User: The target is a dinitrogenase iron-molybdenum cofactor biosynthesis domain-containing protein from Syntrophaceae: MKVAIPMFKDRISPLFSTAPEALLVQTEGGRVCGSWKINLARLSPTERRVKFLGLGIEALFCGGIDEATRRWFERQGIHVEDNRMGNAMEILERHLYASCSERLNET

The starting antibody Fv, numbered sequentially along each chain, is: VH: QITLKESGPTLVKPTQTLTLTCTFSGFSLSTNKVAVSWIRQPPGKALEWLASIYGKDSKDNNPSLKSRLTVTKDTSKNQVVLTMTNMDPVDTATYYCARSRLFYGGPSGLDIWGQGTLVTVSS VL: DIQMTQSPSSLSTSVGDRVTITCRASQDVFFILAWYQQKPGKAPKLLIYAASRLQSGVASRFSGSGSGTDFTFTISSLQPEDVATYFCQQYLEVPWTFGQGTKLEIK

The two are predicted to dock like this:
């Protein structure tokens, strides 16, 4: 699973639209297998959205995001976990645990 | 094997409401990984996107027709229904339903199409 | 709305020839463009998505290139079964919009 986290320093950026960088995280079986920094500086709003699409992510973990941009990602099949704050890796770990619980309830 | 098929009336009178059903198999609209779209093509003219519906309650209508269009789904029957009000002769077209994949790397375009159904609107 | 303009509107050429069709978007659509083939009385068939990616089961003589506003669709060596109308489509923003089509015939 590949996810992106718009960042400000070591925390989730308060706003998707203004984050200067993002962390791209690859996971397998609930474990982090790799991470990379992505530069978002000087991108237009559309360039920013398309940049994330081109990374092939399944999910976006962010702070505040406007409804139109959230729907745009959803049209692309990208799940948006908005209104998150704090340490990026802690938020991601919490989501991985919740996804595991949800999968067990499918049967 | 993935299939889609359009069904409904082939002849409607001006001002009537058109209801078309897309019945599909081989995939489900209960996930966020696919969408079903309605597209029409007037004889000899370009394709026009009408509406899309997704695995949740999300849907989009073409703004030029938004007050005339309703799209709904019945996930248990694998059906999507298009309703279009106040039909006019200019709405005569072949109507298609088509699928797109919504997964990482962006949507794949409309990768599977129904055969289409010609709807004639005549007074 | 994003308008898609194709050129030429029709084309007649010989088996074995290289065919080139262009599509211009009224706004930047980045790589978010598809090409379709439509034979008379049939539904469109997806050939190319994301500007240059070949759909599964499609012959390798078909290709696409370009980004931004200018896109090219190419058939490297025309075959008799390629007689059809070809359409481009942007899927960056709703409403999704199609080119007017290019009718391809064999001399």
């Amino acid at each position: 699973m590949k996810v992106a986290i718009p960042m400000f320093k070591d925390r989730i950026s308060p706003l998707f639209s203004t984050a200067p960088e993002a962390l791209l995280v690859q996971t397998e079986g609930g474990r982090v297998c790799g991470s990379w920094k992505i530069n978002l500086a000087r991108l237009s709003p559309t360039e920013r959205r398309v940049k994330f699409l081109g990374l092939g992510i399944e999910a976006l973990f962010c702070g505040g995001i406007d409804e139109a941009t959230r729907r745009w990602f959803e049209r692309q099949g990208i799940h948006v976990e908005d209104n998150r704050m704090g340490n990026a890796m802690e938020i991601l770990e919490r989501h991985l645990y919740a996804s595991c619980s949800e999968r067990l309830n499918e049967t | 094997q993935i299939t889609l098929k359009e069904s409904g009336p082939t002849l409607v009178k001006p001002t009537q409401t058109l209801t078309l059903t897309c019945t599909f198999s081989g995939f489900s609209l209960s996930t966020n990984k696919v969408a079903v779209s309605w597209i029409r093509q007037p004889p000899g003219k370009a394709l026009e996107w009408l509406a899309s519906i997704y695995g949740k309650d999300s849907k989009d209508n073409n703004p030029s027709l938004k007050s005339r269009l309703t799209v709904t789904k019945d996930t248990s029957k694998n059906q999507v229904v298009l309703t279009m009000t106040n039909m006019d002769p200019v709405d005569t077209a072949t109507y298609y339903c088509a699928r797109s994949r919504l997964f990482y790397g962006g949507p794949s375009g409309l990768d599977i199409w129904g055969q289409g159904t010609l709807v004639t609107v005549s007074s | 709305d994003i308008q898609m303009t194709q050129s030429p509107s029709s084309l007649s050429t010989s088996v074995g020839d290289r065919v080139t069709i262009t599509c211009r978007a009224s706004q930047d659509v980045f790589f978010i463009l598809a090409w379709y083939q439509q034979k008379p009385g049939k539904a469109p068939k997806l050939l190319i998505y994301a500007a240059s990616r070949l759909q599964s089961g499609v012959a390798s003589r078909f290709s696409g290139s370009g980004s931004g506003t200018d896109f090219t669709f190419t058939i490297s060596s025309l075959q008799p079964e390629d007689v059809a109308t070809y359409f481009c489509q942007q899927y960056l923003e709703v409403p999704w919009t199609f080119g007017q089509g290019t009718k391809l015939e064999i001399k």

Model: All structures and binding effects here are computed predictions, not measurements.

User: Heavy-chain S58 grazes target R71. Would S58Q be a gain or a loss for binding?

Model: A predicted gain, and this mutant becomes the running best. Glutamine rests against target R71 and hydrogen-bonds to its backbone, probably spanning a gap that serine cannot.

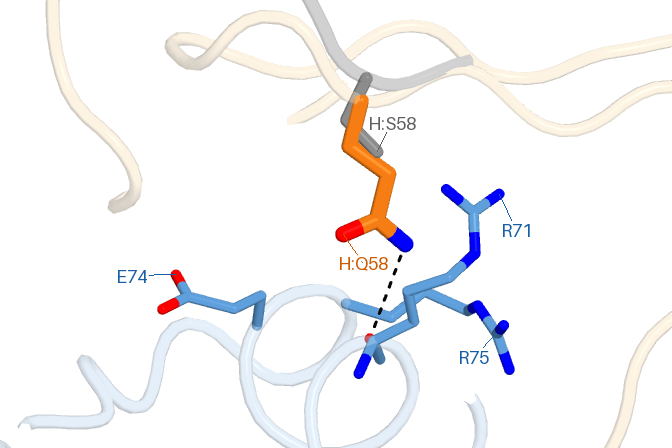
Heavy-chain S58Q is shown near target R71, E74 and R75, with the old side chain gray, the new one orange and target residues blue. Here and below, any dashes link polar atoms that lie close in one sampled model; only those that persist from model to model count as bonds in the text.

User: Heavy-chain K56 hydrogen-bonds to target H79, heavy-chain P107 touches target L53, and light-chain V94 meets target R75. With K56Y, P107L and V94D, would this be a poorer binder?

Model: Yes, a far poorer one in the predictions, so the running best stays. No reliable pose emerges, leaving no contacts to show which substitution is responsible.

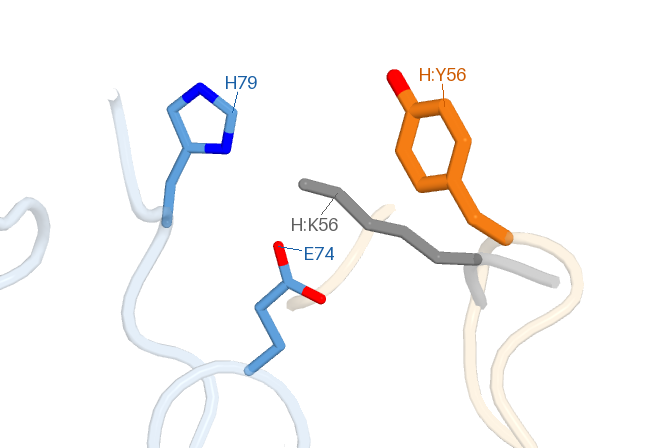
Heavy-chain K56Y is shown near target E74 and H79.

User: Heavy-chain Q58 holds target R71, heavy-chain G106 brushes target L53, and light-chain R53 has no stable contact. Do Q58S, G106F and R53K together cost us anything?

Model: Yes, much predicted binding is lost, and the set is dropped. The pose is uncertain. Undoing the helpful glutamine probably contributes, and phenylalanine may not fit where glycine sits.

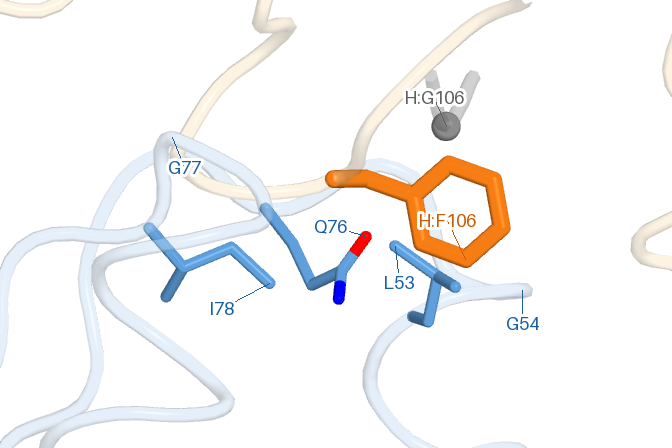
Heavy-chain G106F is laid onto the earlier pose near target L53, G54 and Q76.

User: Heavy-chain L102 lies against target G77, and light-chain F31 and I32 against target V50. Is combining L102R, F31Y and I32L enhancing, neutral or detrimental?

Model: Enhancing for predicted affinity, making this the running best. Heavy-chain R102 hydrogen-bonds to the target's I57 backbone and touches E58. In CDR-L1, Y31 keeps target V50 and bonds to the G54 backbone, as its added hydroxyl allows, while L32 meets target L53.

Elsewhere, heavy-chain N32 and light-chain Y91 gain hydrogen bonds to target E74 and Q76 respectively, and heavy-chain K33 forms a salt bridge with target E58. These polar links may help, but no substitution can take sole credit.

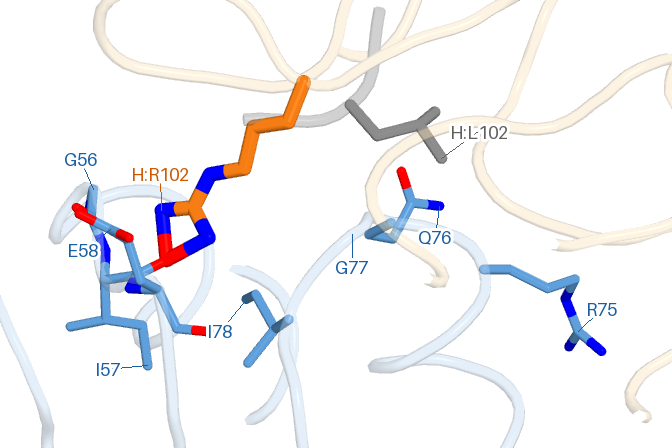
Heavy-chain L102R is shown near target I57, E58 and G77.

User: Light-chain F30 covers target T46, E47 and V50. How does F30G stack up against the running best?

Model: Roughly level in predicted binding, so it is not adopted. Glycine only skims target V50, while light-chain D28 reaches target T46, near the like-charged E47. Heavy-chain R102 trades its backbone bond from target I57 to R75, and the heavy-chain N32 and K33 links disappear. The ring seems dispensable despite its contacts.

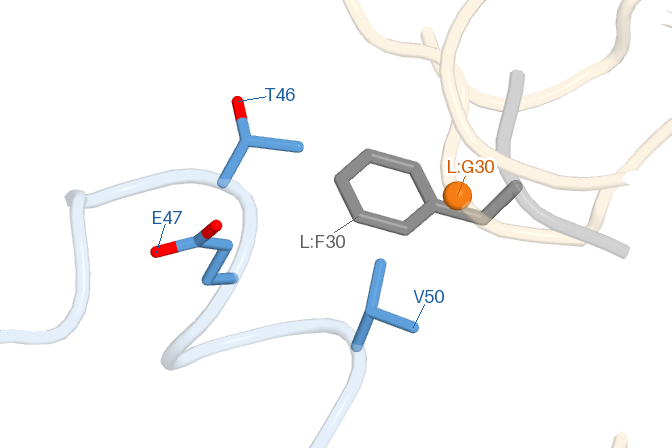
Light-chain F30G is shown near target T46, E47 and V50.

User: Heavy-chain Y54 leans on target R75, while heavy-chain Y104 has no lasting contact. Would Y54W with Y104P be a gain or a loss?

Model: A predicted loss, so neither is kept. Tryptophan adds a bond to the target's R75 backbone, but heavy-chain D60 and R102 stop packing against target R75 and E58, and light-chain Y91 loses its bond. The larger ring may displace neighbors, or proline may distort CDR-H3.

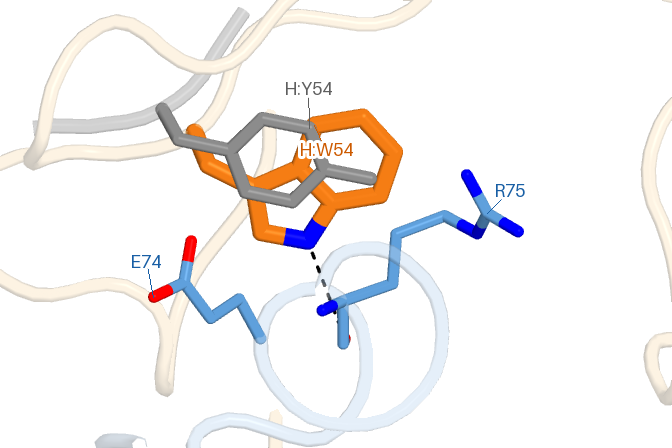
Heavy-chain Y54W is shown near target E74 and R75.

User: Heavy-chain R102 engages target I57 and E58. Suppose we revert it with R102L. Would the binder be poorer?

Model: No, it is predicted to be about as good, and arginine stays. Leucine returns to target G77, while heavy-chain N32 and P107 lose target E74 and L53. This suggests the earlier gain owes more to light-chain F31Y and I32L.

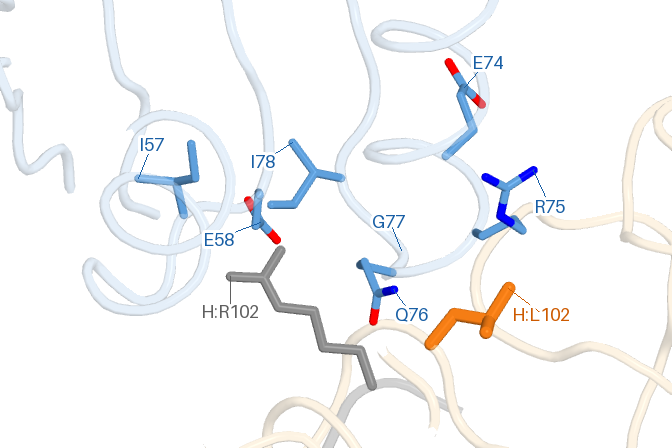
Heavy-chain R102L is shown near target I57, E58 and G77.

User: Heavy-chain G106 now has no stable contact, and light-chain F30 still covers target T46, E47 and V50. Does G106A with F30G cost us anything?

Model: No, it gains predicted binding and becomes the running best. Light-chain G30 and D28 settle as they do with F30G alone. The heavy-chain N32 and K33 links go, as does D60's packing on target R75. Heavy-chain A106 gains no partner, so contacts do not explain the result. Since F30G alone is neutral, alanine probably matters, perhaps by steadying CDR-H3.

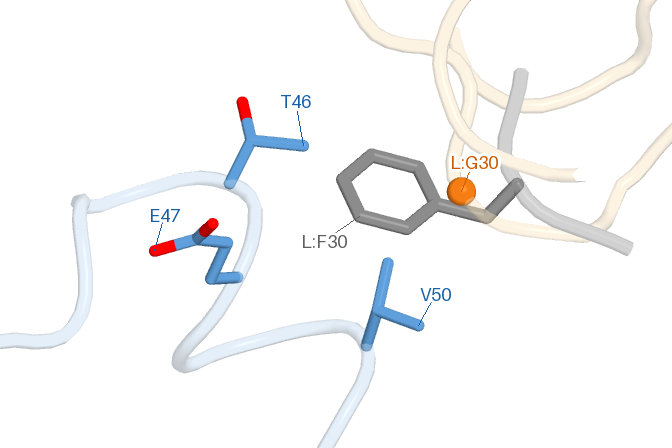
Light-chain F30G is shown beside target T46, E47 and V50.

User: Heavy-chain Y54 touches target R75, and heavy-chain S100 has no regular target partner. Classify Y54W plus S100P: enhancing, neutral or detrimental?

Model: Detrimental to modelled binding, and both are discarded. Tryptophan stays on target R75, and proline finds no partner. Heavy-chain A106 and P107 meet target Q76, P107 leaves target L53, and light-chain Y31 loses its bond to target G54. CDR-H3 may be changing shape.

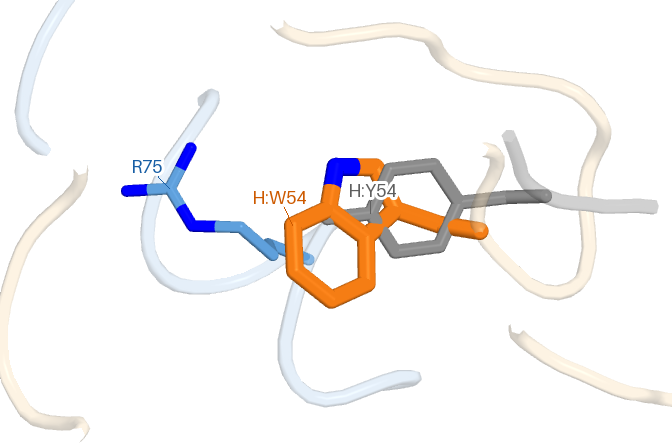
Heavy-chain Y54W is shown near target R75.

User: Heavy-chain F103 and light-chain S52 lack stable contacts, while light-chain V94 rests on target R75. How does a mutant with F103P, S52D and V94I compare?

Model: Roughly level by prediction, so the running best stands. Isoleucine keeps the contact with target R75, and the other two remain unengaged. A similar branched, nonpolar side chain apparently serves equally well.

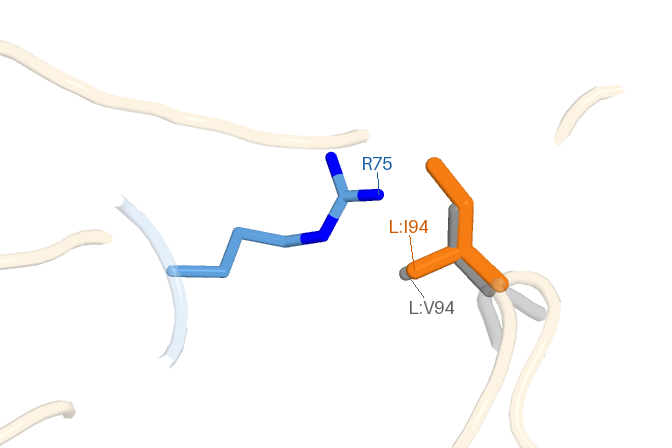
Light-chain V94I is shown near target R75.

User: Would heavy-chain S100P alone, at that noncontacting serine, be a gain or a loss?

Model: A large predicted loss, and it is rejected. Proline makes no lasting contact, but the pose shifts and heavy-chain F103 lands on target R75 and G77. Proline restricts the backbone and removes its amide hydrogen, which may disturb the base of CDR-H3.

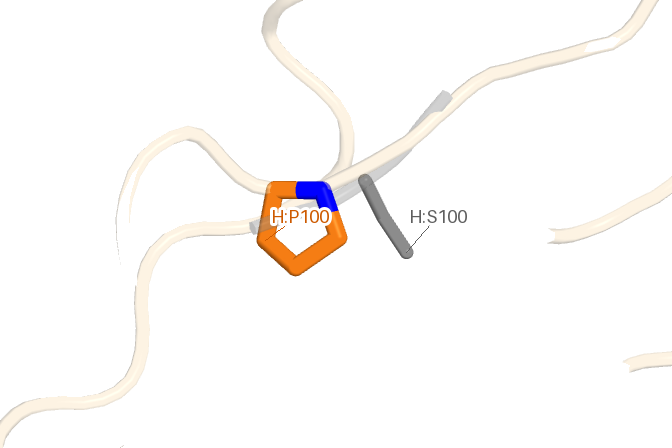
Heavy-chain S100P is shown with no target residue close enough to draw.

User: Suppose heavy-chain Y54D replaced the ring against target R75. Would the binder be poorer?

Model: No, computed binding is about the same, and tyrosine stays. Aspartate forms no stable contact despite its complementary charge. Heavy-chain R102 now meets target R75, and heavy-chain K33 bonds to the target's G77 backbone, possibly compensating.

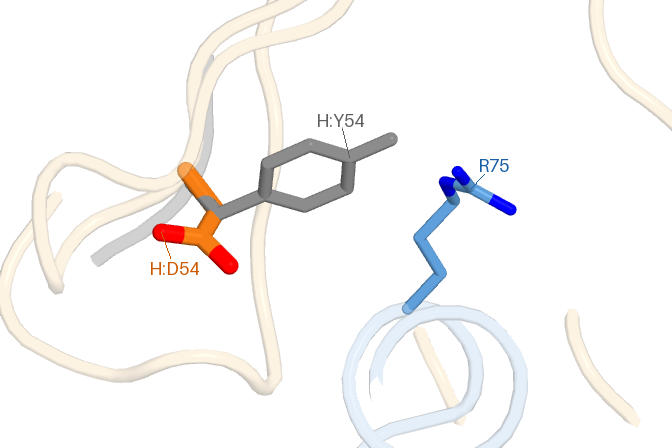
Heavy-chain Y54D is shown near target R75.

User: Heavy-chain F103 has no consistent target partner. Does F103H cost us anything?

Model: No cost; predicted binding holds, and the running best is unchanged. Histidine is also unengaged, while heavy-chain R102 picks up target R75. Position 103 seems tolerant, probably because it contributes little to the interface.

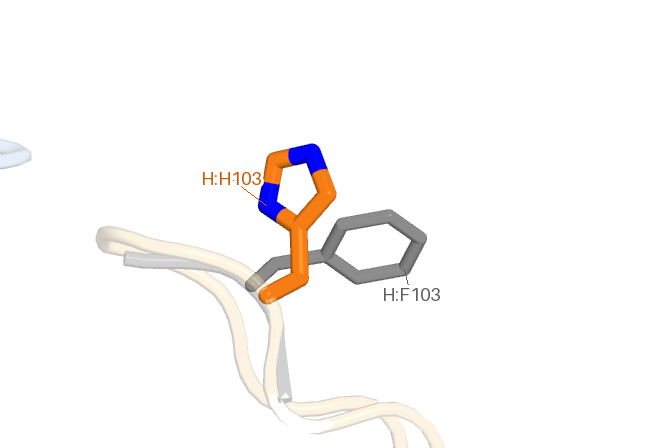
Heavy-chain F103H is shown with no target residue close enough to draw.

User: Heavy-chain Y54 sits against target R75, while heavy-chain R101 and S108 lack stable contacts. How would you classify Y54W, R101D and S108T together?

Model: Detrimental to predicted affinity, so none is kept. Tryptophan touches target R75 and bonds to its backbone, while the other two stay unengaged. Heavy-chain N32 bonds to the target's E74 backbone, but light-chain Y31 loses its bond to target G54. The charge reversal may unsettle CDR-H3, or tryptophan may be the burden.

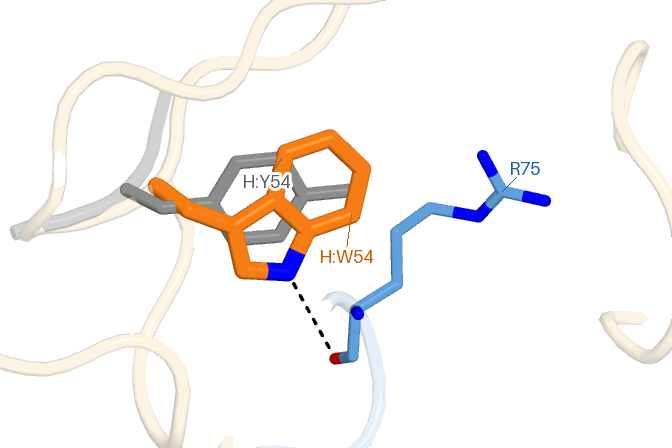
Heavy-chain Y54W is shown beside target R75.

User: Light-chain G30 and W96 only brush target V50 and R75 respectively. How does G30A with W96A stack up?

Model: Behind the running best in predicted binding, so it is set aside. Light-chain A30 settles against target V50, but A96 has no contact. Light-chain D28 leaves target T46 and E47, and light-chain Y31 loses its backbone bond. The added methyl may shift CDR-L1, or removing tryptophan may deprive nearby loops of support.

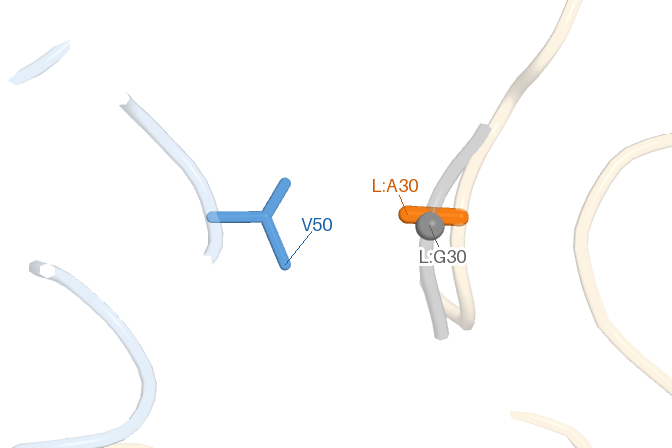
Light-chain G30A is shown near target V50.

User: Light-chain L92 nestles against target T46 and W72, with its backbone bonded to W72, and light-chain V94 touches target R75. Would L92S with V94Y be a gain or a loss?

Model: A large predicted loss, and neither is carried forward. Serine keeps the backbone bond but loses the packing, and tyrosine hardly reaches target R75. Light-chain L32 gains target W72, apparently too little to replace the snug nonpolar fit of CDR-L3.

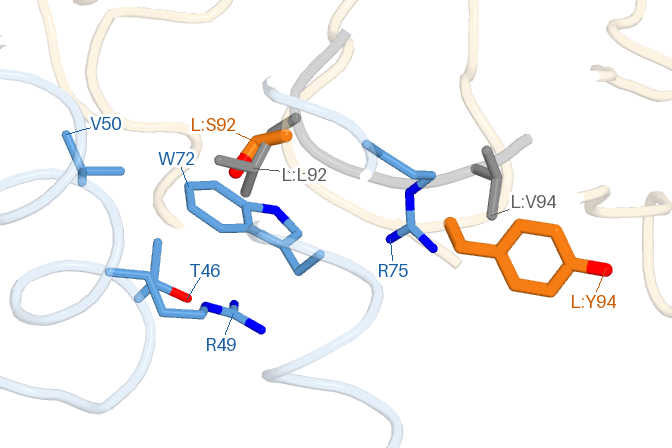
Light-chain L92S and V94Y are shown near target T46, W72 and R75.

User: Which design is best overall?

Model: The one with heavy-chain S58Q, L102R and G106A and light-chain F30G, F31Y and I32L, predicted to bind far better than the start: VH: QITLKESGPTLVKPTQTLTLTCTFSGFSLSTNKVAVSWIRQPPGKALEWLASIYGKDQKDNNPSLKSRLTVTKDTSKNQVVLTMTNMDPVDTATYYCARSRRFYGAPSGLDIWGQGTLVTVSS VL: DIQMTQSPSSLSTSVGDRVTITCRASQDVGYLLAWYQQKPGKAPKLLIYAASRLQSGVASRFSGSGSGTDFTFTISSLQPEDVATYFCQQYLEVPWTFGQGTKLEIK

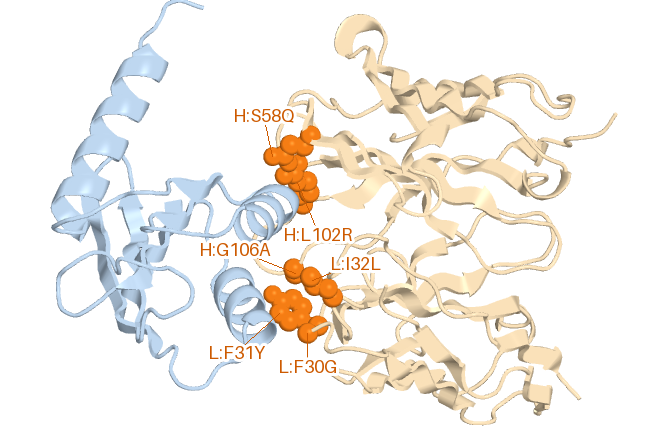
The final complex is shown with the target pale blue, the binder pale orange and changed side chains as orange spheres.

User: What does this target want from a binder?

Model: The predictions favor nonpolar packing on its helices, supported by acidic partners for its arginines. That means light-chain Y31 and L32 over the target's V50 and L53 patch, with tyrosine bonding to the G54 backbone. It also means light-chain L92 against target T46 and W72, and valine or isoleucine at light-chain 94 against target R75. Heavy-chain D60 pairs with target R71 and R75, and light-chain E93 with target R49, though neither is varied.

Glutamine is favored at heavy-chain 58, although its contact with target R71 is not evident in the final model. So is heavy-chain A106 alongside light-chain G30, while heavy-chain 102 and 103 allow some variety.

The predictions argue against proline at heavy-chain 100. Heavy-chain W54 and light-chain S92, D94, Y94 and A96 also look unfavorable, though each appears only with other substitutions.